# Reading a minibinder's interface with thioredoxin

The target is thioredoxin from Obtectomera.

Target sequence: MRIEQGYHPSSNTMAIHIKDAEDLKNRLTEAGEKLVVIDFMATWCGPCKMIGPKLEEMAGEMADSIVVLKVDVDECEDIATEYNINSMPTFVFVKSNKKLEEFAGANVDKLRQTILKHK

Starting binder sequence: GLSEEELDILSQAPQTGYDAIKNGGDSPEYIEFQKKMRAIYKKHKDDKRYKRIIEQNFPKLAELLNQ

Backbone model:
């Protein structure tokens, strides 16, 4: 008998923190045909702190279908400027390097439905 | 320290968070509020007293940001 309750070696963290513009480009290519959800966020942004964990849960549930990339707008100002990000959170949906949709705000149901639409 | 104006901006954070959930993040009011929050962050992020001031005066905001 016995199920040992313990942490398995593999992490179930499904969000990748983007370091810079080259990292983002590489991650978009590495995602292949999976839906990429880019979460533009900030550490001072309350709504970002609320919805981020929810997005990570969805990524875990749909790991075969989606990849989540997190971009801190204060650490990656050039990326935020390139994407014309005016408020946080903003979610940008990309598949095969083609932008499908974006929206701003922390509506969990809208986030879920948009992911299901494009995955 | 934080100015009276900066404290007033911080006091609005719980309500603007609710608005972003309910109404989306595209309103000019939300965008302007976030510009002000970002400016406060950039000005004070390296001041260790900033975190204490937030925790002492805005406990709901502090709880959210420390998740």
């Amino acid at each position: 008998m016995r199920i040992e309750q313990g942490y398995h070696p593999s992490s179930n963290t499904m969000a990748i923190h983007i370091k810079d513009a080259e990292d983002l480009k590489n991650r978009l290519t590495e995602a292949g045909e999976k839906l990429v959800v880019i979460d533009f966020m900030a550490t001072w942004c309350g709504p970002c702190k609320m919805i981020g964990p929810k997005l990570e849960e969805m990524a875990g549930e749909m790991a075969d279908s989606i990849v989540v990339l997190k971009v801190d707008v204060d650490e990656c100002e050039d990326i935020a400027t390139e994407y014309n990000i005016n408020s946080m959170p903003t979610f940008v949906f990309v598949k095969s390097n083609k932008k499908l949709e974006e929206f701003a705000g922390a509506n969990v149901d809208k986030l879920r439905q948009t992911i299901l639409k494009h995955k | 320290g934080l100015s009276e104006e900066e404290l007033d901006i911080l006091s609005q954070a719980p309500q603007t968070g609710y608005d972003a959930i309910k109404n989306g993040g595209d309103s000019p009011e939300y965008i302007e509020f976030q510009k002000k929050m970002r400016a406060i962050y950039k000005k004070h992020k390296d001041d260790k007293r900033y975190k204490r001031i937030i925790e002492q005066n805005f406990p709901k905001l502090a709880e959210l940001l420390n998740q």

All structures and binding outcomes here are computer predictions, not measurements.

## The binder's first helix

Binder Gly17, in helix 1, only grazes the target's Pro47. If G17D were made, would predicted binding suffer?

No, it is predicted to improve. Asp17 hydrogen-bonds to the backbone of target Gly46, and both it and binder Ile21 pack against Pro47. These gains seem to outweigh the loss of backbone hydrogen bonds to target Ala104 and Ala106 and of binder Tyr30's contact with target Ser87. This mutant becomes the best design so far.

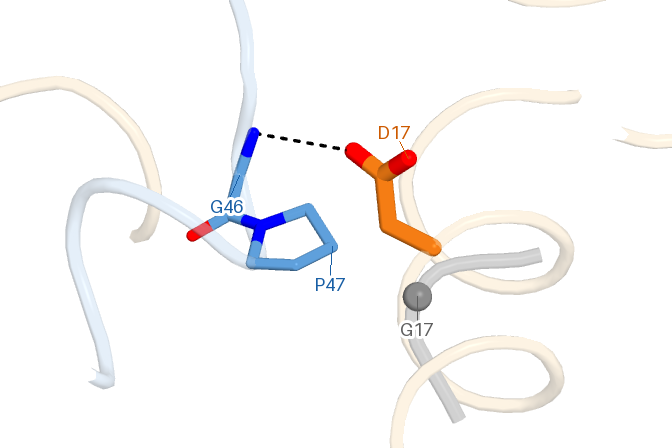
G17D beside target Gly46 and Pro47, with the old side chain gray, the new one orange and target residues blue. Here and below, any dashes link polar atoms that lie close in one sampled model; only those that persist from model to model count as bonds in the text.

## Helix 2 and the surface around target Trp44

Binder Gln34, in helix 2, rests against target Trp44, Ser87 and Met88 and hydrogen-bonds to the Met88 backbone. Does Q34I reduce predicted affinity?

Yes, sharply, and the mutant finds no reliable binding position. Isoleucine has no polar group to make that hydrogen bond, which probably matters here.

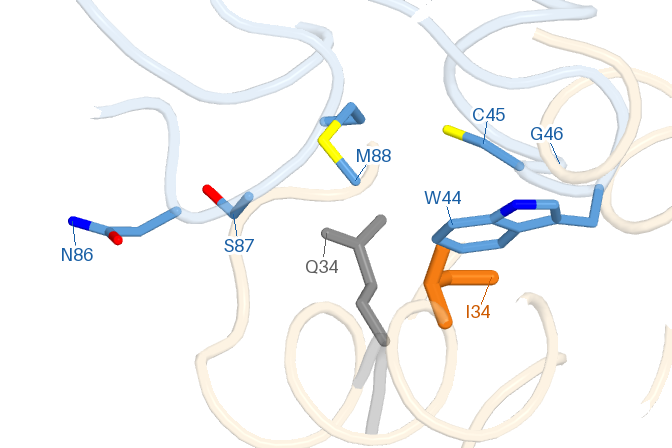
Q34I overlaid on the earlier pose, near target Trp44, Ser87 and Met88.

Binder Arg38, also in helix 2, lies against target Trp44 and Val73, hydrogen-bonds to the Val73 backbone and forms a salt bridge with Asp74. Would you keep R38A or drop it?

Drop it; predicted binding is far worse, with no convincing placement on the target. A methyl group presumably cannot replace arginine's reach, hydrogen bonding and charge.

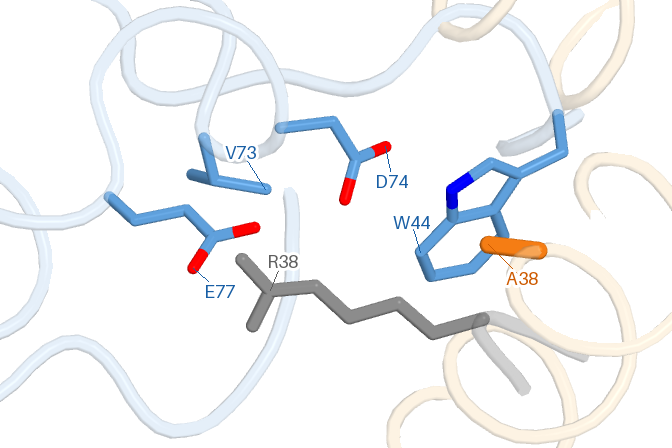
R38A overlaid on the earlier pose, near target Trp44, Val73 and Asp74.

Binder Gln34 offers its amide to the backbone of target Met88. Does Q34E favour binding or disfavour it?

It strongly disfavours it in the prediction, and the complex is left uncertain. Glutamate has nearly glutamine's shape but cannot donate a hydrogen bond, and it probably brings a charge into a sheltered spot.

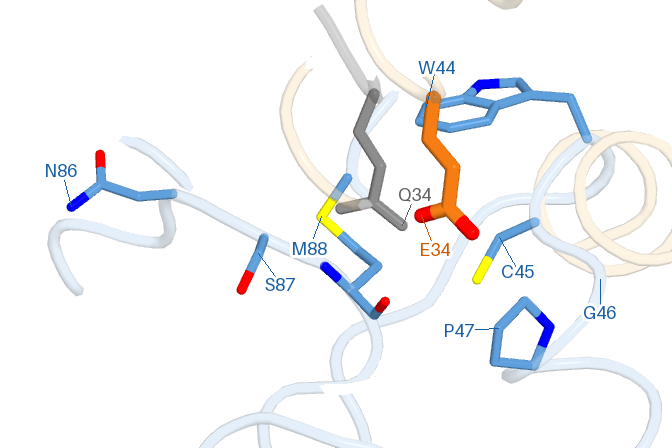
Q34E overlaid on the earlier pose, near target Trp44, Ser87 and Met88.

The same glutamine also packs against target Trp44, Ser87 and Met88. If Q34N were made, would predicted binding suffer?

Yes, though less than with isoleucine or glutamate. Asn34 keeps the hydrogen bond and the Trp44 and Ser87 contacts but no longer packs against Met88. Binder Gly25 and Tyr30 gain contacts, while binder Asp17 loses its hydrogen bond. The site appears to prefer a neutral amide of glutamine's length, so Gln34 stays.

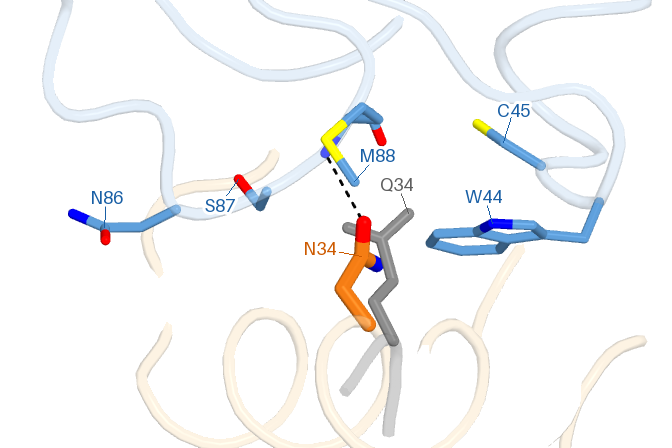
Q34N beside target Trp44, Ser87 and Met88.

Binder Arg38 pairs its positive charge with target Asp74 while touching Trp44 and Val73. Does R38E reduce predicted affinity?

Yes, greatly. Glu38 still touches Trp44 but puts a negative charge near Asp74. The binder shifts, and its Asp17 hydrogen bond disappears. Repulsion may contribute, but alanine also fares badly, so losing arginine's own interactions is probably costly enough.

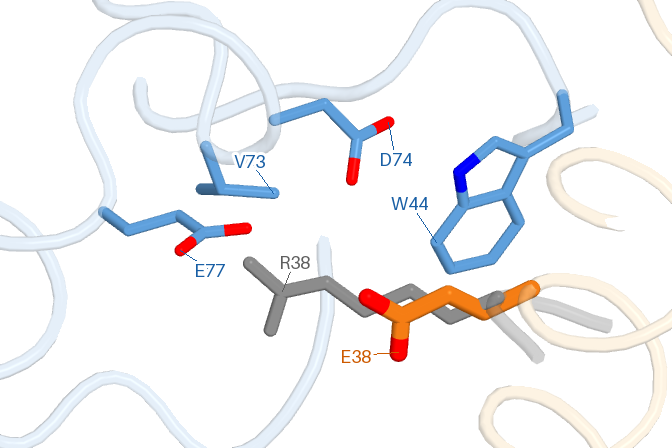
R38E beside target Trp44, Val73, Asp74 and Glu77.

## Helices 1 and 2 and the loop between them

Binder Asp17 hydrogen-bonds to the target's Gly46 backbone and touches Pro47. Would you keep D17M or drop it?

Drop it; binding is predicted to suffer. Met17 packs against both residues without the hydrogen bond. Binder Tyr30 gains contacts with target Ser87 and Met88, while binder Arg38 stops packing against target Val73. A short polar group seems to suit this spot better than a greasy chain.

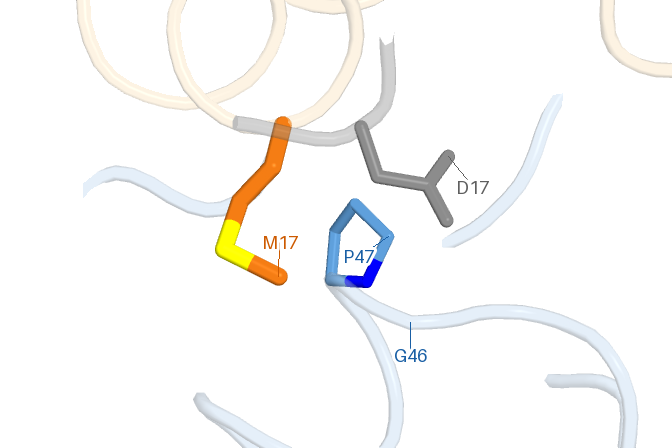
D17M beside target Gly46 and Pro47.

Binder Met37, in helix 2, leans on target Trp44. Does M37F favour binding or disfavour it?

The prediction disfavours it. Phe37 still meets Trp44, and binder Tyr41 gains a hydrogen bond to target Thr43, but binder Asp17 loses its bond to target Gly46. The rigid, bulky ring may seat the binder less comfortably.

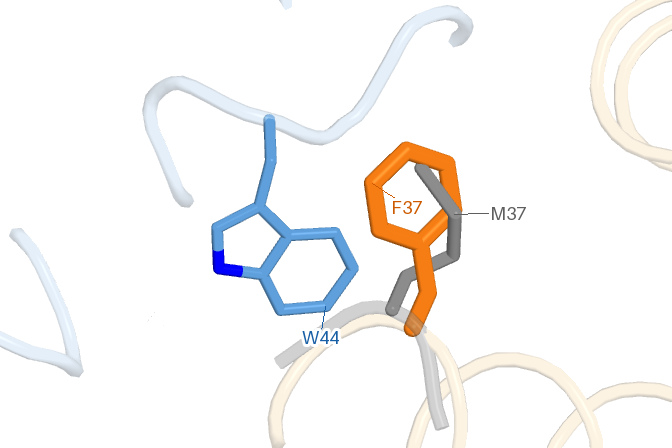
M37F beside target Trp44.

Binder Ser27 sits in a loop and has no lasting contact with the target. If S27D were made, would predicted binding suffer?

Yes, it would, so serine stays. Asp27 makes no lasting contact either, and binder Asp17 again loses its hydrogen bond. The contacts do not show how the effect travels.

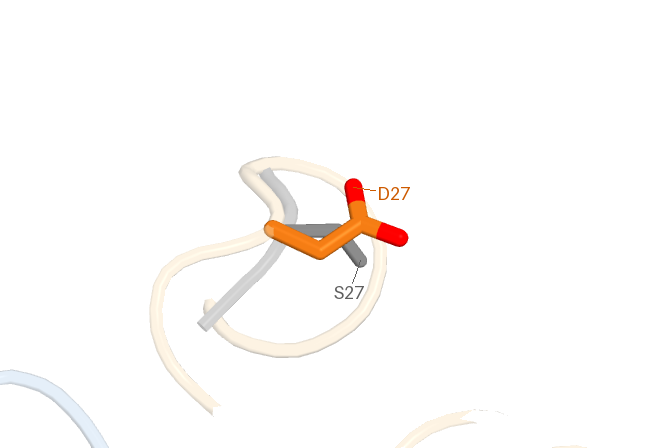
S27D, with no target residue close enough to be drawn.

## Helix 3 and the rest of the binding face

Binder Pro59, in helix 3, does not consistently touch the target. Does P59K reduce predicted affinity?

No, it raises it substantially. Lys59 makes no steady contact itself, but neighbouring Phe58 now packs against target Trp44, Gly46 and Lys49. The binder gives up its Asp17 hydrogen bond, Ile21's contact with target Met50 and Leu64's with target Gly46. Proline constrains the backbone, so replacing it may let helix 3 settle differently. G17D/P59K becomes the best design so far.

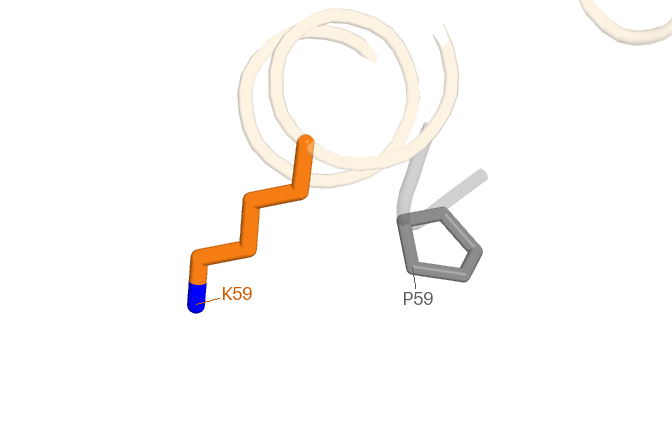
P59K with the old binder overlaid on the new pose and no target residue close enough to be drawn.

Binder Gly25, in the loop after helix 1, hydrogen-bonds through its backbone to target Ser87. Would you keep G25A or drop it?

Either would do, as predicted binding hardly shifts. Ala25 retains the bond, which needs no side chain, and adds a contact with target Ala104 that apparently brings little. The design keeps glycine.

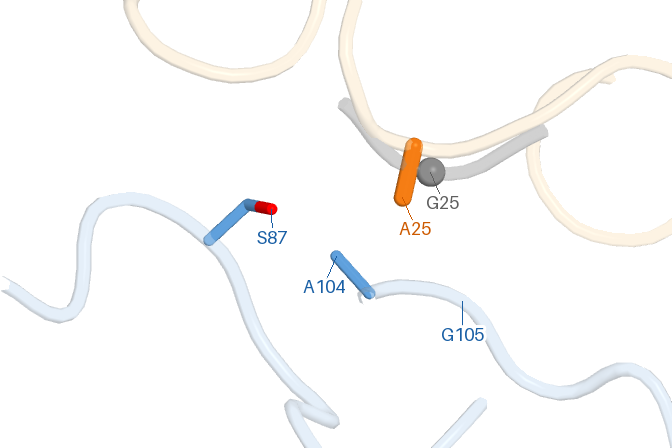
G25A beside target Ser87, Ala104 and Gly105.

Binder Phe58, in helix 3, covers target Trp44, Cys45, Gly46 and Lys49. Does F58T favour binding or disfavour it?

Neither, the prediction suggests, and Phe58 stays. Thr58 contacts only Lys49, through packing and a hydrogen bond. The ring seems dispensable, which casts doubt on its contacts as the reason for the P59K gain.

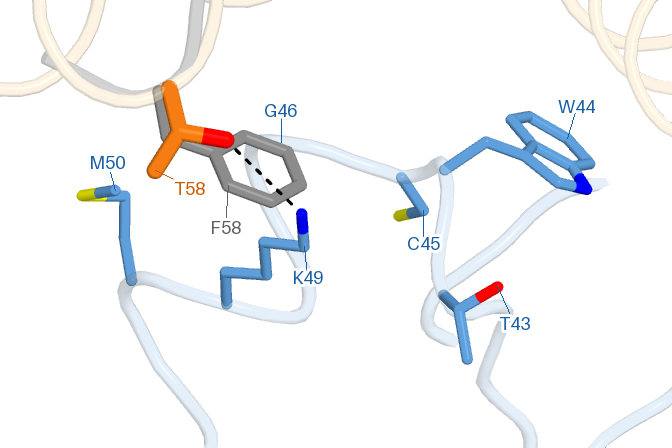
F58T beside target Trp44, Cys45, Gly46 and Lys49.

Binder Leu61, in helix 3, nestles against target Gly46, Pro47 and Met50. If L61F were made, would predicted binding suffer?

No, it would hold roughly steady. Phe61 still meets Gly46 and Pro47, although neither it nor binder Ala62 now packs against Met50. Either hydrophobic side chain seems adequate, and leucine is retained.

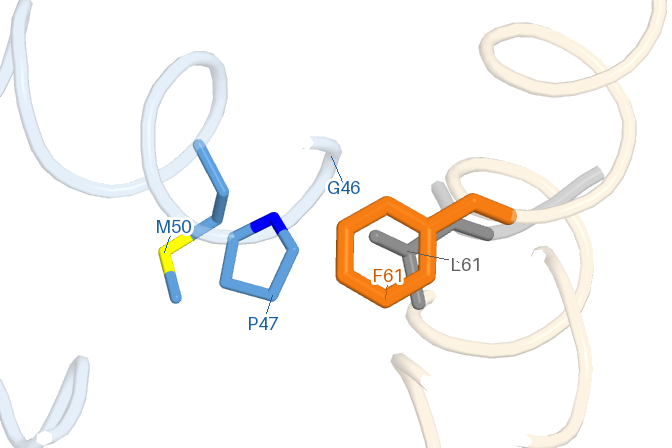
L61F beside target Gly46, Pro47 and Met50.

Binder Tyr30, in helix 2, by now only brushes target Pro47 and Met88. Does Y30V reduce predicted affinity?

No, it leaves it about as it is. Val30 just skims target Ser87, and binder Ala62 loses contact with target Met50. Tyrosine probably contributes little in this pose, though it stays in the design.

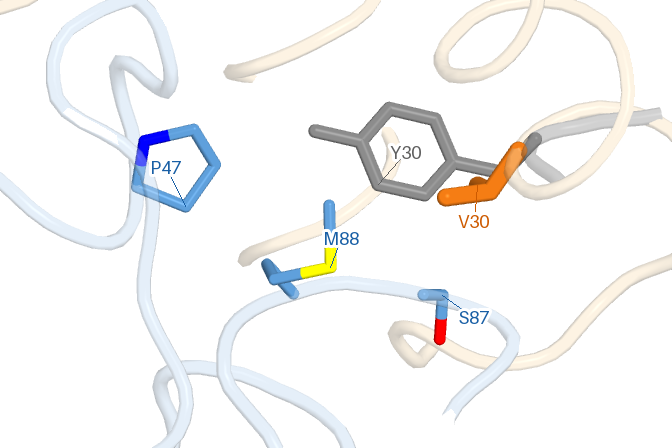
Y30V near target Pro47, Ser87 and Met88.

Binder Met37 still rests on target Trp44. Would you keep M37L or drop it?

Either way, expected binding is much the same, and methionine remains. Leu37 preserves the Trp44 contact. A medium-sized, non-aromatic side chain seems to suit this position, although phenylalanine was tried before P59K.

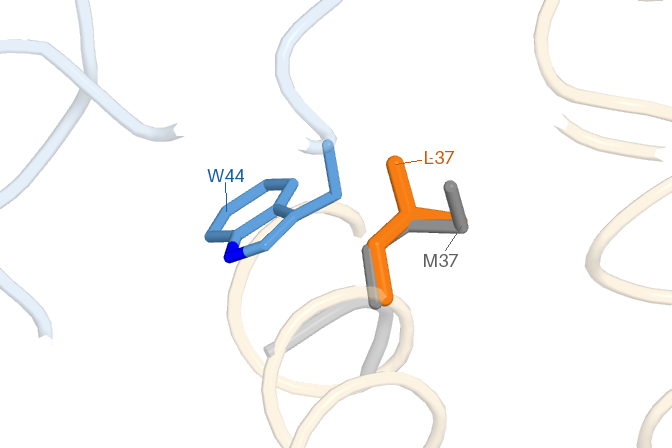
M37L beside target Trp44.

Binder Tyr41, in helix 2, packs against target Trp44 and Asp74. Does Y41F favour binding or disfavour it?

Neither, as modelled. Phe41 keeps both contacts, suggesting that the ring does the work without needing the hydroxyl. The mutation is not carried forward.

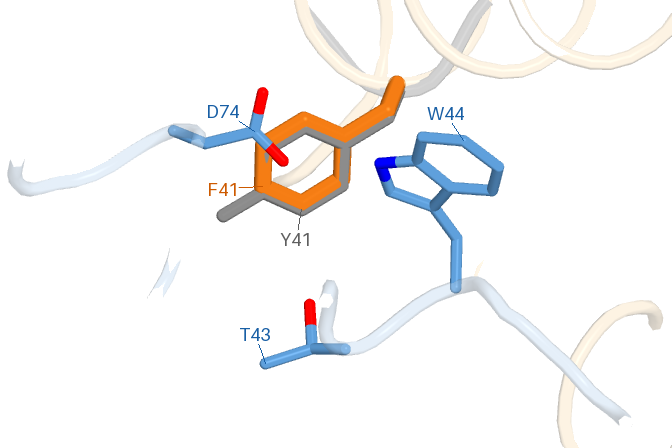
Y41F beside target Thr43, Trp44 and Asp74.

Binder Phe58 spans target Trp44, Cys45, Gly46 and Lys49. If F58V were made, would predicted binding suffer?

No, it would barely move, and phenylalanine stays. Val58 touches only Lys49 and lacks threonine's hydrogen bond, so neither that bond nor the ring appears necessary.

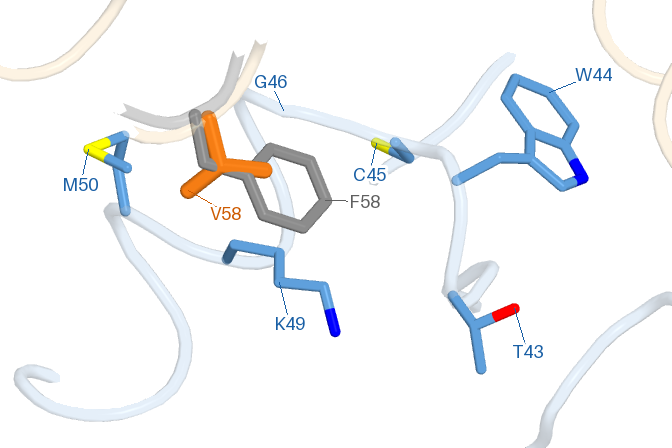
F58V beside target Trp44, Cys45, Gly46 and Lys49.

## What this thioredoxin wants from a binder

The best design overall is G17D/P59K, predicted to bind far better than the starting design, with a confidently modelled interface.

Final binder sequence: GLSEEELDILSQAPQTDYDAIKNGGDSPEYIEFQKKMRAIYKKHKDDKRYKRIIEQNFKKLAELLNQ

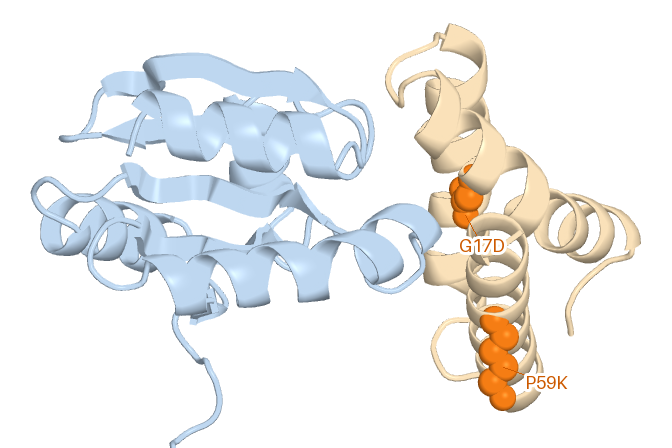
The whole final complex, with the target pale blue, the binder pale orange and the side chains that differ from the start as orange spheres.

The predictions favour two anchors on binder helix 2. Position 34 wants glutamine, a neutral amide long enough to pack against target Met88 while bonding to its backbone. Position 38 wants arginine, which engages target Trp44, Val73 and Asp74 together. Beside them, target Trp44 is well served by methionine or leucine at binder position 37 and an aromatic ring at 41. Binder Ile31 against target Asn86 and the salt bridge from binder Lys42 to target Glu77 are present but untested.

Near target Pro47, aspartate at binder position 17 is favoured over glycine or methionine, although its hydrogen bond does not persist in the final design. In helix 3, lysine is strongly favoured over proline at 59, and leucine or phenylalanine serves at 61. Binder positions 25, 30 and 58 tolerate the substitutions tried.

The predictions argue against shortening Gln34 or making it hydrophobic or acidic, against alanine or glutamate at 38, and against phenylalanine at 37 or aspartate at 27.